A phenylalanine in one of the target's helices lies among prolines, with arginines at the edges of the patch. This is the site on a bacterial DUF2249 domain-containing protein that a 91-residue helical minibinder is modelled to cover. All structures and binding outcomes here come from computation, not measurement.

Target sequence: MSDPVATVVLDVSSLPAPEPFERIIAALSELSPEGCLRVEHRREPFPLYPFLERAGYSWSVQRASQPMDPAIVLLIWKNPTAGSVRP

Starting binder: SKYSGLEKALRKVIKKIVKVLKNKGLSAKEKRKAMKKIVMDNKKELRKEMKKAGVKEFKEFSKVMRNVLGGFSEDAKILLIGQIYWILTDD

Structure prediction before any mutation:
């Protein structure tokens, strides 16, 4: 039970590249310090992870078990000391 | 090396992207749109070179890209590599 509860939901599962990347970064820039972004995506967003690590975010990745659900659910939230490092 | 064809194709694309980034007459939004177009125009060739070199996973693509990205900050490398990879691997 370590994952926070999503406060903002973003569905990028139908967006063409590179819009998912751009939309997620934009949403993170507006995320409150206590917020948690839930991203619904059609594939695991490997390129996002170096950005998240460098910008001071934590995340979890989950595969949805139902056939019609998004293939990937990503939860993203800020580390307590994240504010000093930017992309 | 097995990456030489891919690196050559990437250098051609990166050269065009650098010209866009240095164009003071373009807004940030216009630069992103032009970069996307440059990558999309070369997507077929780049995907062919990736397959030929056996480059499928992001980690290996990132390593190859870093060989051709001179003069960029680490933040810029992360963003550019990520955007290009997503465009090239988007079905």

That phenylalanine is the target's Phe21, and the binder meets the site mainly through its fourth helix. Each variant is compared with the working design, the best one so far.

## Variant 1: position 83

The binder's Gln83 rests against target Pro18 and Phe21. What does Q83W do?

Result: Predicted binding is about the same, and the swap is not kept. Tryptophan retains both contacts, reaches target Glu22 and hydrogen-bonds to it, but the additions bring no clear benefit here.

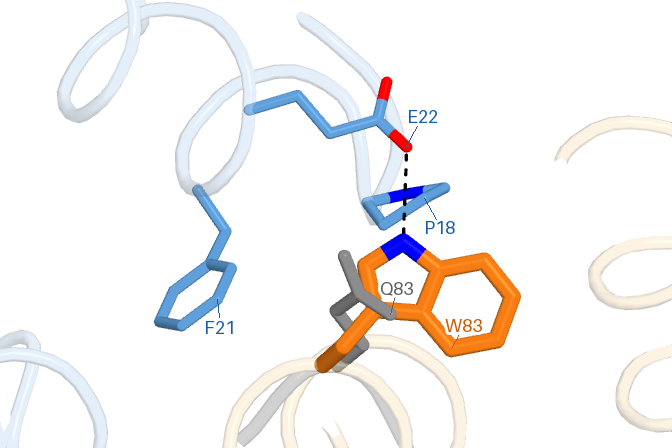
Q83W beside target Pro18, Phe21 and Glu22, with the old side chain gray, the new one orange and target residues blue. In every panel, a dashed line is a polar contact in that particular model; the text follows the consensus of the predictions, so the two can differ.

## Variant 2: positions 74 and 90

Binder Glu74 lies against target Arg54. Binder Asp90 touches target Ala17, hydrogen-bonds to its backbone and forms a salt bridge with Arg42. How does E74D+D90A fare?

Result: It is a far poorer predicted binder, with no reliable placement on the target, and is dropped. Alanine can make neither of the aspartate's polar bonds, a plausible cause, though the shorter acid at 74 may contribute.

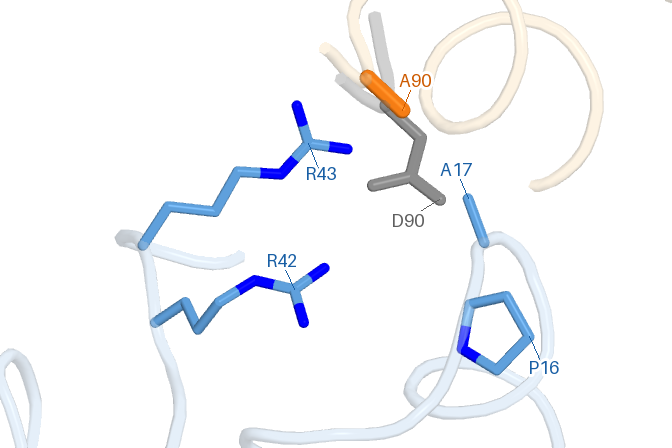
D90A with target Pro16, Ala17, Arg42 and Arg43.

## Variant 3: position 32

Arg32, in the binder's second helix, only grazes target Glu22. What follows from R32Y?

Result: A predicted loss, so arginine stays. Tyrosine settles against target Pro18, but that contact may not make up for removing a positive charge near Glu22, or the ring may fit awkwardly.

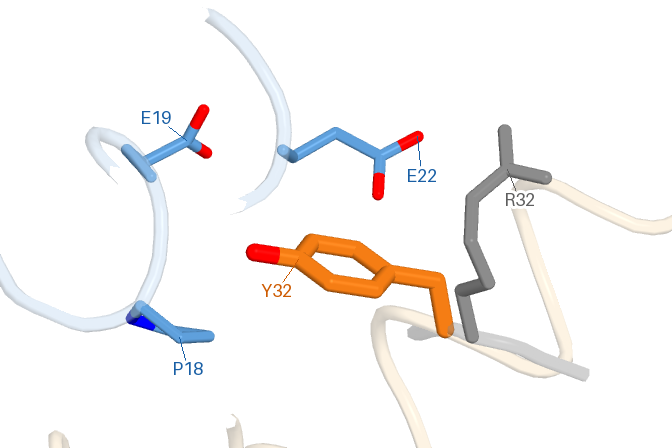
R32Y near target Pro18, Glu19 and Glu22.

## Variant 4: position 85

The binder's Tyr85 leans on target Pro47. What happens with Y85W?

Result: The prediction hardly moves, and tyrosine remains. Tryptophan touches the same proline, while neighbouring binder Trp86 loses contact with target Pro20. Either ring seems to serve, and the larger finds no new partner.

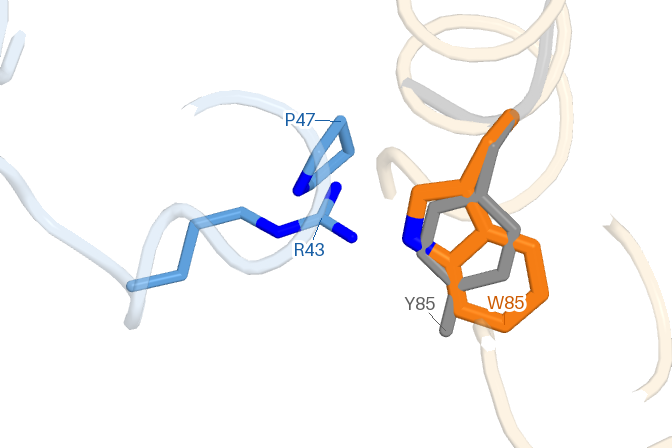
Y85W with target Arg43 and Pro47.

## Variant 5: position 86

Binder Trp86 sits among target Pro20, Phe21, Pro45 and Pro47. How does W86F compare?

Result: It outperforms the starting binder in silico and becomes the working design. Phenylalanine gives up Pro20, keeps the other contacts and now touches target Arg43, to which its backbone also hydrogen-bonds. A smaller side chain may let the helix settle closer to that loop.

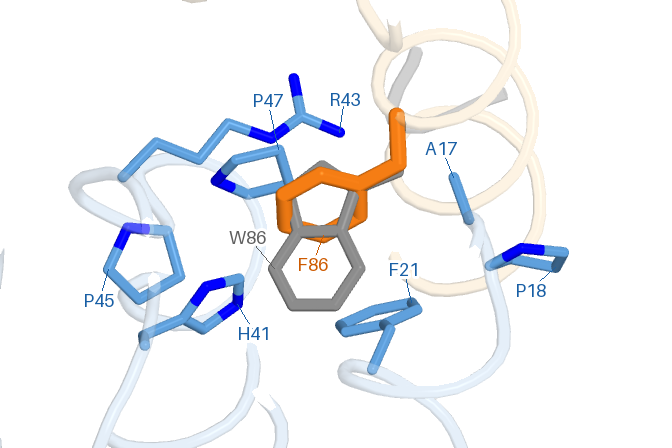
W86F among target Phe21, Arg43, Pro45 and Pro47.

## Variant 6: positions 74 and 79

Binder Glu74 touches target Arg54, and binder Leu79 nestles against target Phe21 and Phe51. What comes of E74L+L79V?

Result: There is no clear predicted change, and neither swap is adopted. Leucine at 74 still meets Arg54, whereas the shorter valine only brushes target Phe21, Ile25 and Phe51. Binder Phe86 picks up target Pro18. Both positions may be tolerant, or opposing effects may cancel.

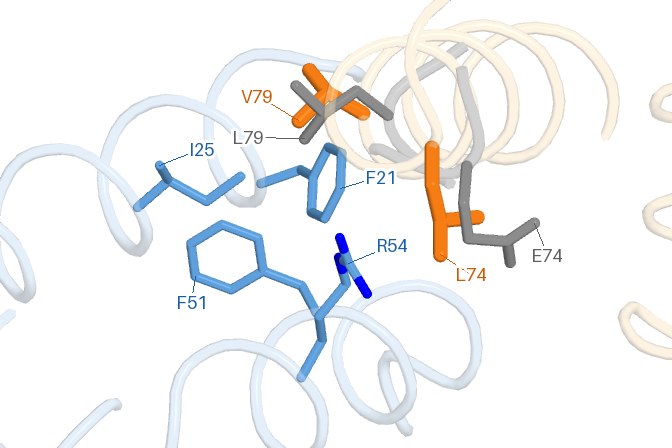
L79V and E74L with target Phe21, Ile25, Phe51 and Arg54.

## Variant 7: position 86

Binder Phe86 contacts target Phe21, Arg43, Pro45 and Pro47, with a backbone hydrogen bond to Arg43. What does F86M bring?

Result: A predicted gain, and methionine enters the working design. It lets go of Phe21 but holds the rest, while binder Asp90 gains packing and a salt bridge with target Arg43. The flexible chain may leave that arginine more room to approach the acid.

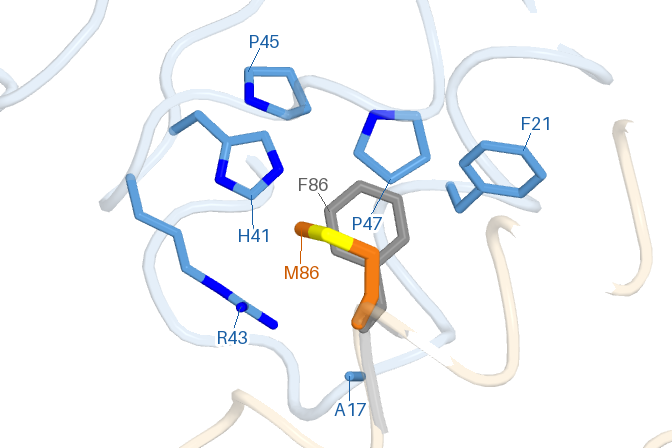
F86M among target Phe21, Arg43, Pro45 and Pro47.

## Variant 8: position 58

From the binder's third helix, Phe58 covers target Phe46, Pro47 and Pro50. What is the effect of F58I?

Result: The variant underperforms by a wide margin in silico and is set aside. Isoleucine reaches only Pro47. A broad aromatic face suits proline rings and another phenylalanine, and the shorter, branched chain apparently cannot span this patch.

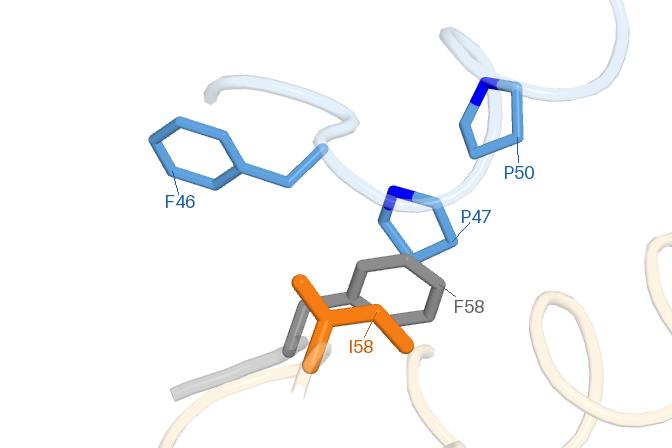
F58I facing target Phe46, Pro47 and Pro50.

## Variant 9: position 90

Binder Asp90 now touches target Ala17 and Arg43, hydrogen-bonds to the Ala17 backbone and pairs with both Arg42 and Arg43. How does D90L do?

Result: The predicted loss is large, and the model finds no convincing arrangement of the complex. Leucine is close to aspartate in size, but its side chain has no charge and accepts no hydrogen bonds. This lone swap points to the carboxylate as what matters, and Asp90 stays.

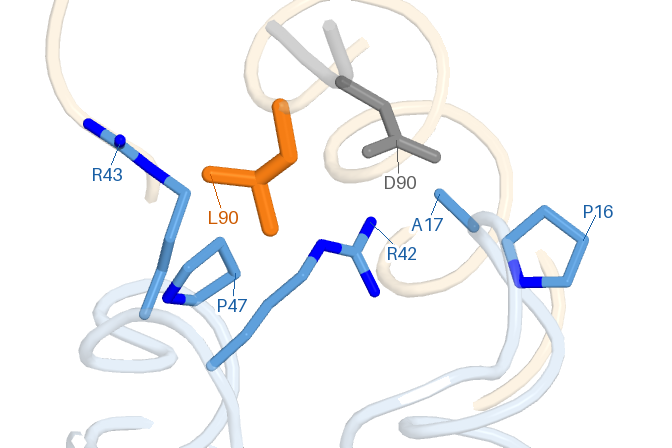
D90L with target Ala17, Arg42 and Arg43.

## Variant 10: position 89

The binder's Thr89 hydrogen-bonds to target Arg43. Where does T89W lead?

Result: To a poorer predicted binder, which is not kept. Tryptophan bonds to Arg43 only through its backbone. Binder Met86 trades Arg43 packing for target Pro18 and Pro20, while binder Lys36 and Leu79 lose target Pro18 and Phe51, respectively. The bulky ring probably removes a useful hydroxyl bond and nudges the whole binder.

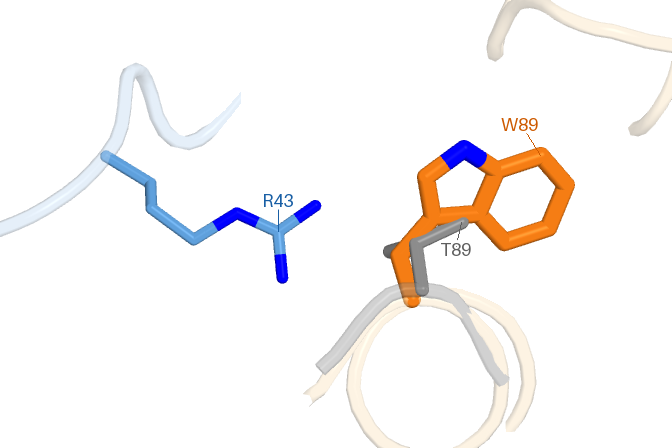
T89W beside target Arg43.

## Variant 11: positions 58 and 90

Binder Phe58 lies across target Phe46, Pro47 and Pro50, while binder Asp90 engages target Ala17, Arg42 and Arg43. What about F58S+D90L?

Result: This is a much poorer predicted binder with no dependable docked structure, and it is discarded. D90L already does comparable damage alone, so the cost of serine cannot be separated out, although it offers little nonpolar surface.

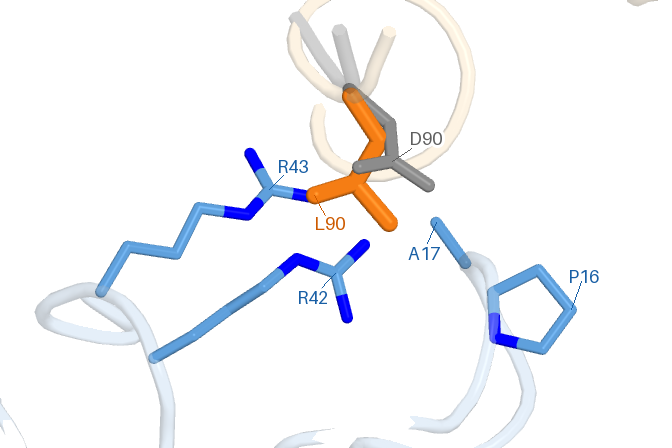
D90L with target Pro16, Ala17, Arg42 and Arg43, the variant laid onto the earlier design's pose.

## Variant 12: positions 83 and 86

Binder Gln83 touches target Pro18 and Phe21. Binder Met86 meets target Arg43, Pro45 and Pro47, its backbone hydrogen-bonding to Arg43. How does Q83Y+M86E perform?

Result: The pair gives a better predicted binder and is carried forward. Tyrosine touches only Pro18. Glutamate lies against Phe21 and Pro47, keeps the backbone bond and adds a salt bridge to Arg43, while binder Asp90 stops packing against that arginine. The new charge pair is a plausible reason, but neither swap is tested alone.

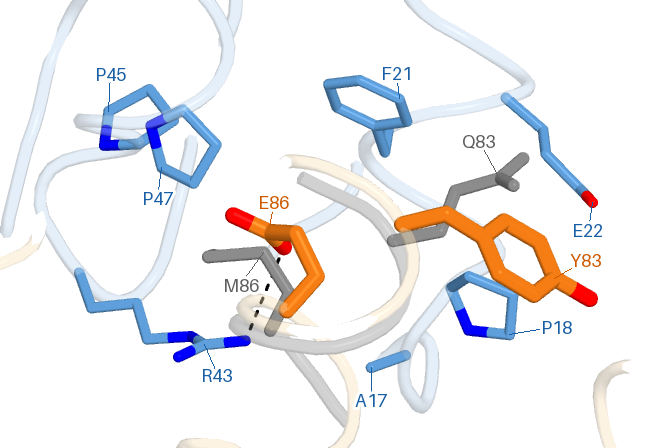
M86E and Q83Y with target Pro18, Phe21, Arg43 and Pro47.

## Variant 13: position 78

The binder's Ile78 fits against target Pro50, Phe51 and Arg54. What does I78L change?

Result: It underperforms in silico, so isoleucine is retained. Leucine keeps Pro50 and Arg54 but misses Phe51. The two side chains are isomers, which suggests that the position of the branch matters for reaching the aromatic ring.

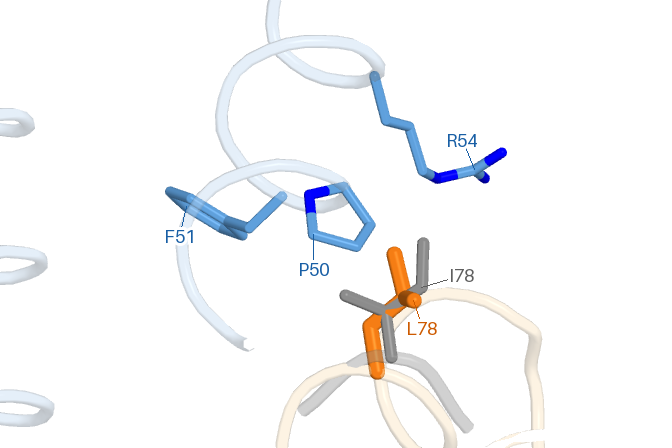
I78L against target Pro50, Phe51 and Arg54.

## Variant 14: positions 32 and 83

Binder Arg32 makes glancing contact with target Glu22, and binder Tyr83 rests on target Pro18. What is the outcome of R32N+Y83W?

Result: Together they yield a predicted gain and join the working design. Both new residues hydrogen-bond to Glu22, and tryptophan also covers Pro18, Phe21 and Glu22. Binder Lys36 gains a salt bridge to Glu22, while binder Ile87 loses target Ala17. Since Trp83 made little difference in the starting binder, the benefit may depend on this network around Glu22, or come from asparagine.

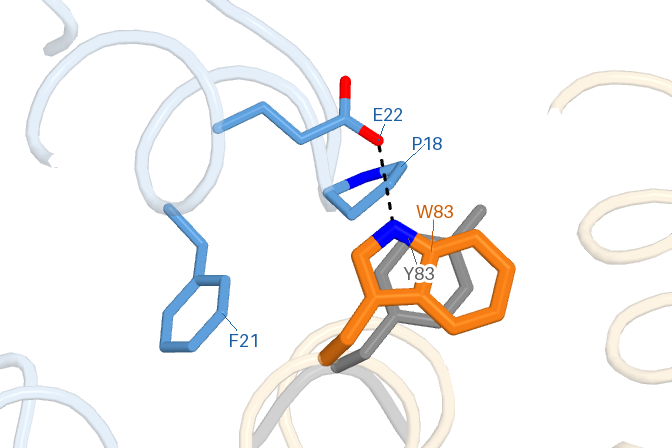
Y83W with target Pro18, Phe21 and Glu22.

## Variant 15: positions 75 and 90

Binder Asp75 lies against target Arg54 and forms a salt bridge with it. Binder Asp90 bonds to the target's Ala17 backbone and Arg42. How does D75E+D90I turn out?

Result: A steep predicted loss rules it out. Glutamate scarcely reaches Arg54, and isoleucine touches target Ala17 and Arg43 without polar bonds. Binder Glu86 and Thr89 also lose their hydrogen bonds to Arg43. Removing Asp90 fits the earlier losses, but the broken Arg54 bridge may share the blame.

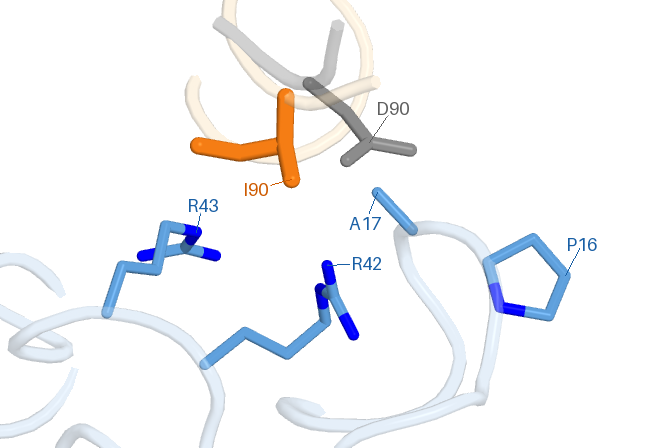
D90I with target Pro16, Ala17, Arg42 and Arg43.

## Variant 16: position 86

Binder Glu86 touches target Phe21 and Pro47 and holds Arg43 through a salt bridge and a backbone hydrogen bond. What does E86D do?

Result: The two are about level in silico, and glutamate stays. Aspartate preserves the Phe21 contact and both Arg43 bonds, exchanging Pro47 for target Ala17, which binder Ile87 also regains. Either acid seems long enough to reach the arginine.

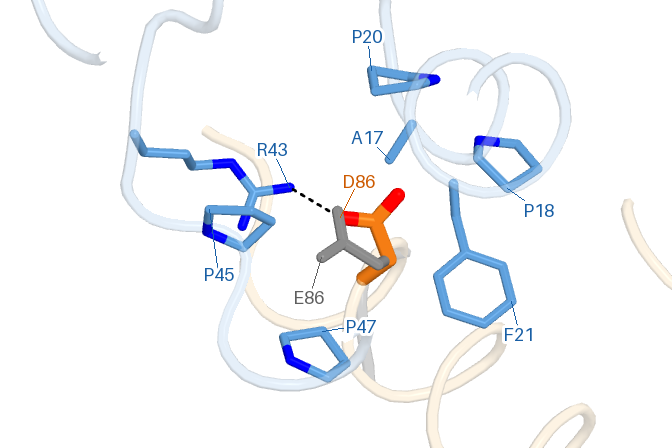
E86D among target Ala17, Phe21, Arg43 and Pro47.

## What the target wants

The best design is variant 14, which differs from the start by R32N+Q83W+W86E. It is a far better predicted binder, and its interface is modelled with confidence.

Final binder: SKYSGLEKALRKVIKKIVKVLKNKGLSAKEKNKAMKKIVMDNKKELRKEMKKAGVKEFKEFSKVMRNVLGGFSEDAKILLIGWIYEILTDD

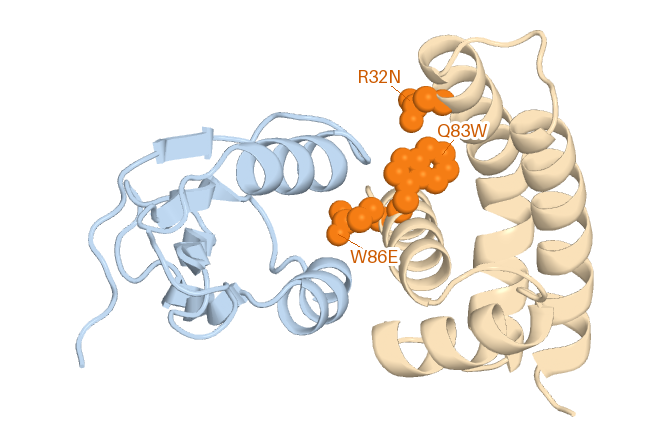
The final complex, with the target pale blue, the binder pale orange and side chains that differ from the start as orange spheres.

The predictions favor a well-fitted nonpolar centre bordered by polar bonds. The binder's centre needs an aromatic ring at 58 for target Phe46, Pro47 and Pro50, and isoleucine at 78 for Pro50 and Phe51. Binder Leu79 and Ile87 add packing, and either tyrosine or tryptophan serves at 85.

Facing target Arg42 and Arg43, the models favor aspartate at 90, threonine at 89 and an acid at 86, the last adopted only alongside another swap. Around target Glu22, they favor binder Asn32, Lys36 and Trp83 as a group. Binder Asp75 pairs with target Arg54, while position 74 appears more forgiving.

Above all, avoid a nonpolar residue at binder position 90 or a smaller, nonaromatic one at 58. Tyrosine at 32, leucine at 78 and tryptophan at 89 also carry predicted costs.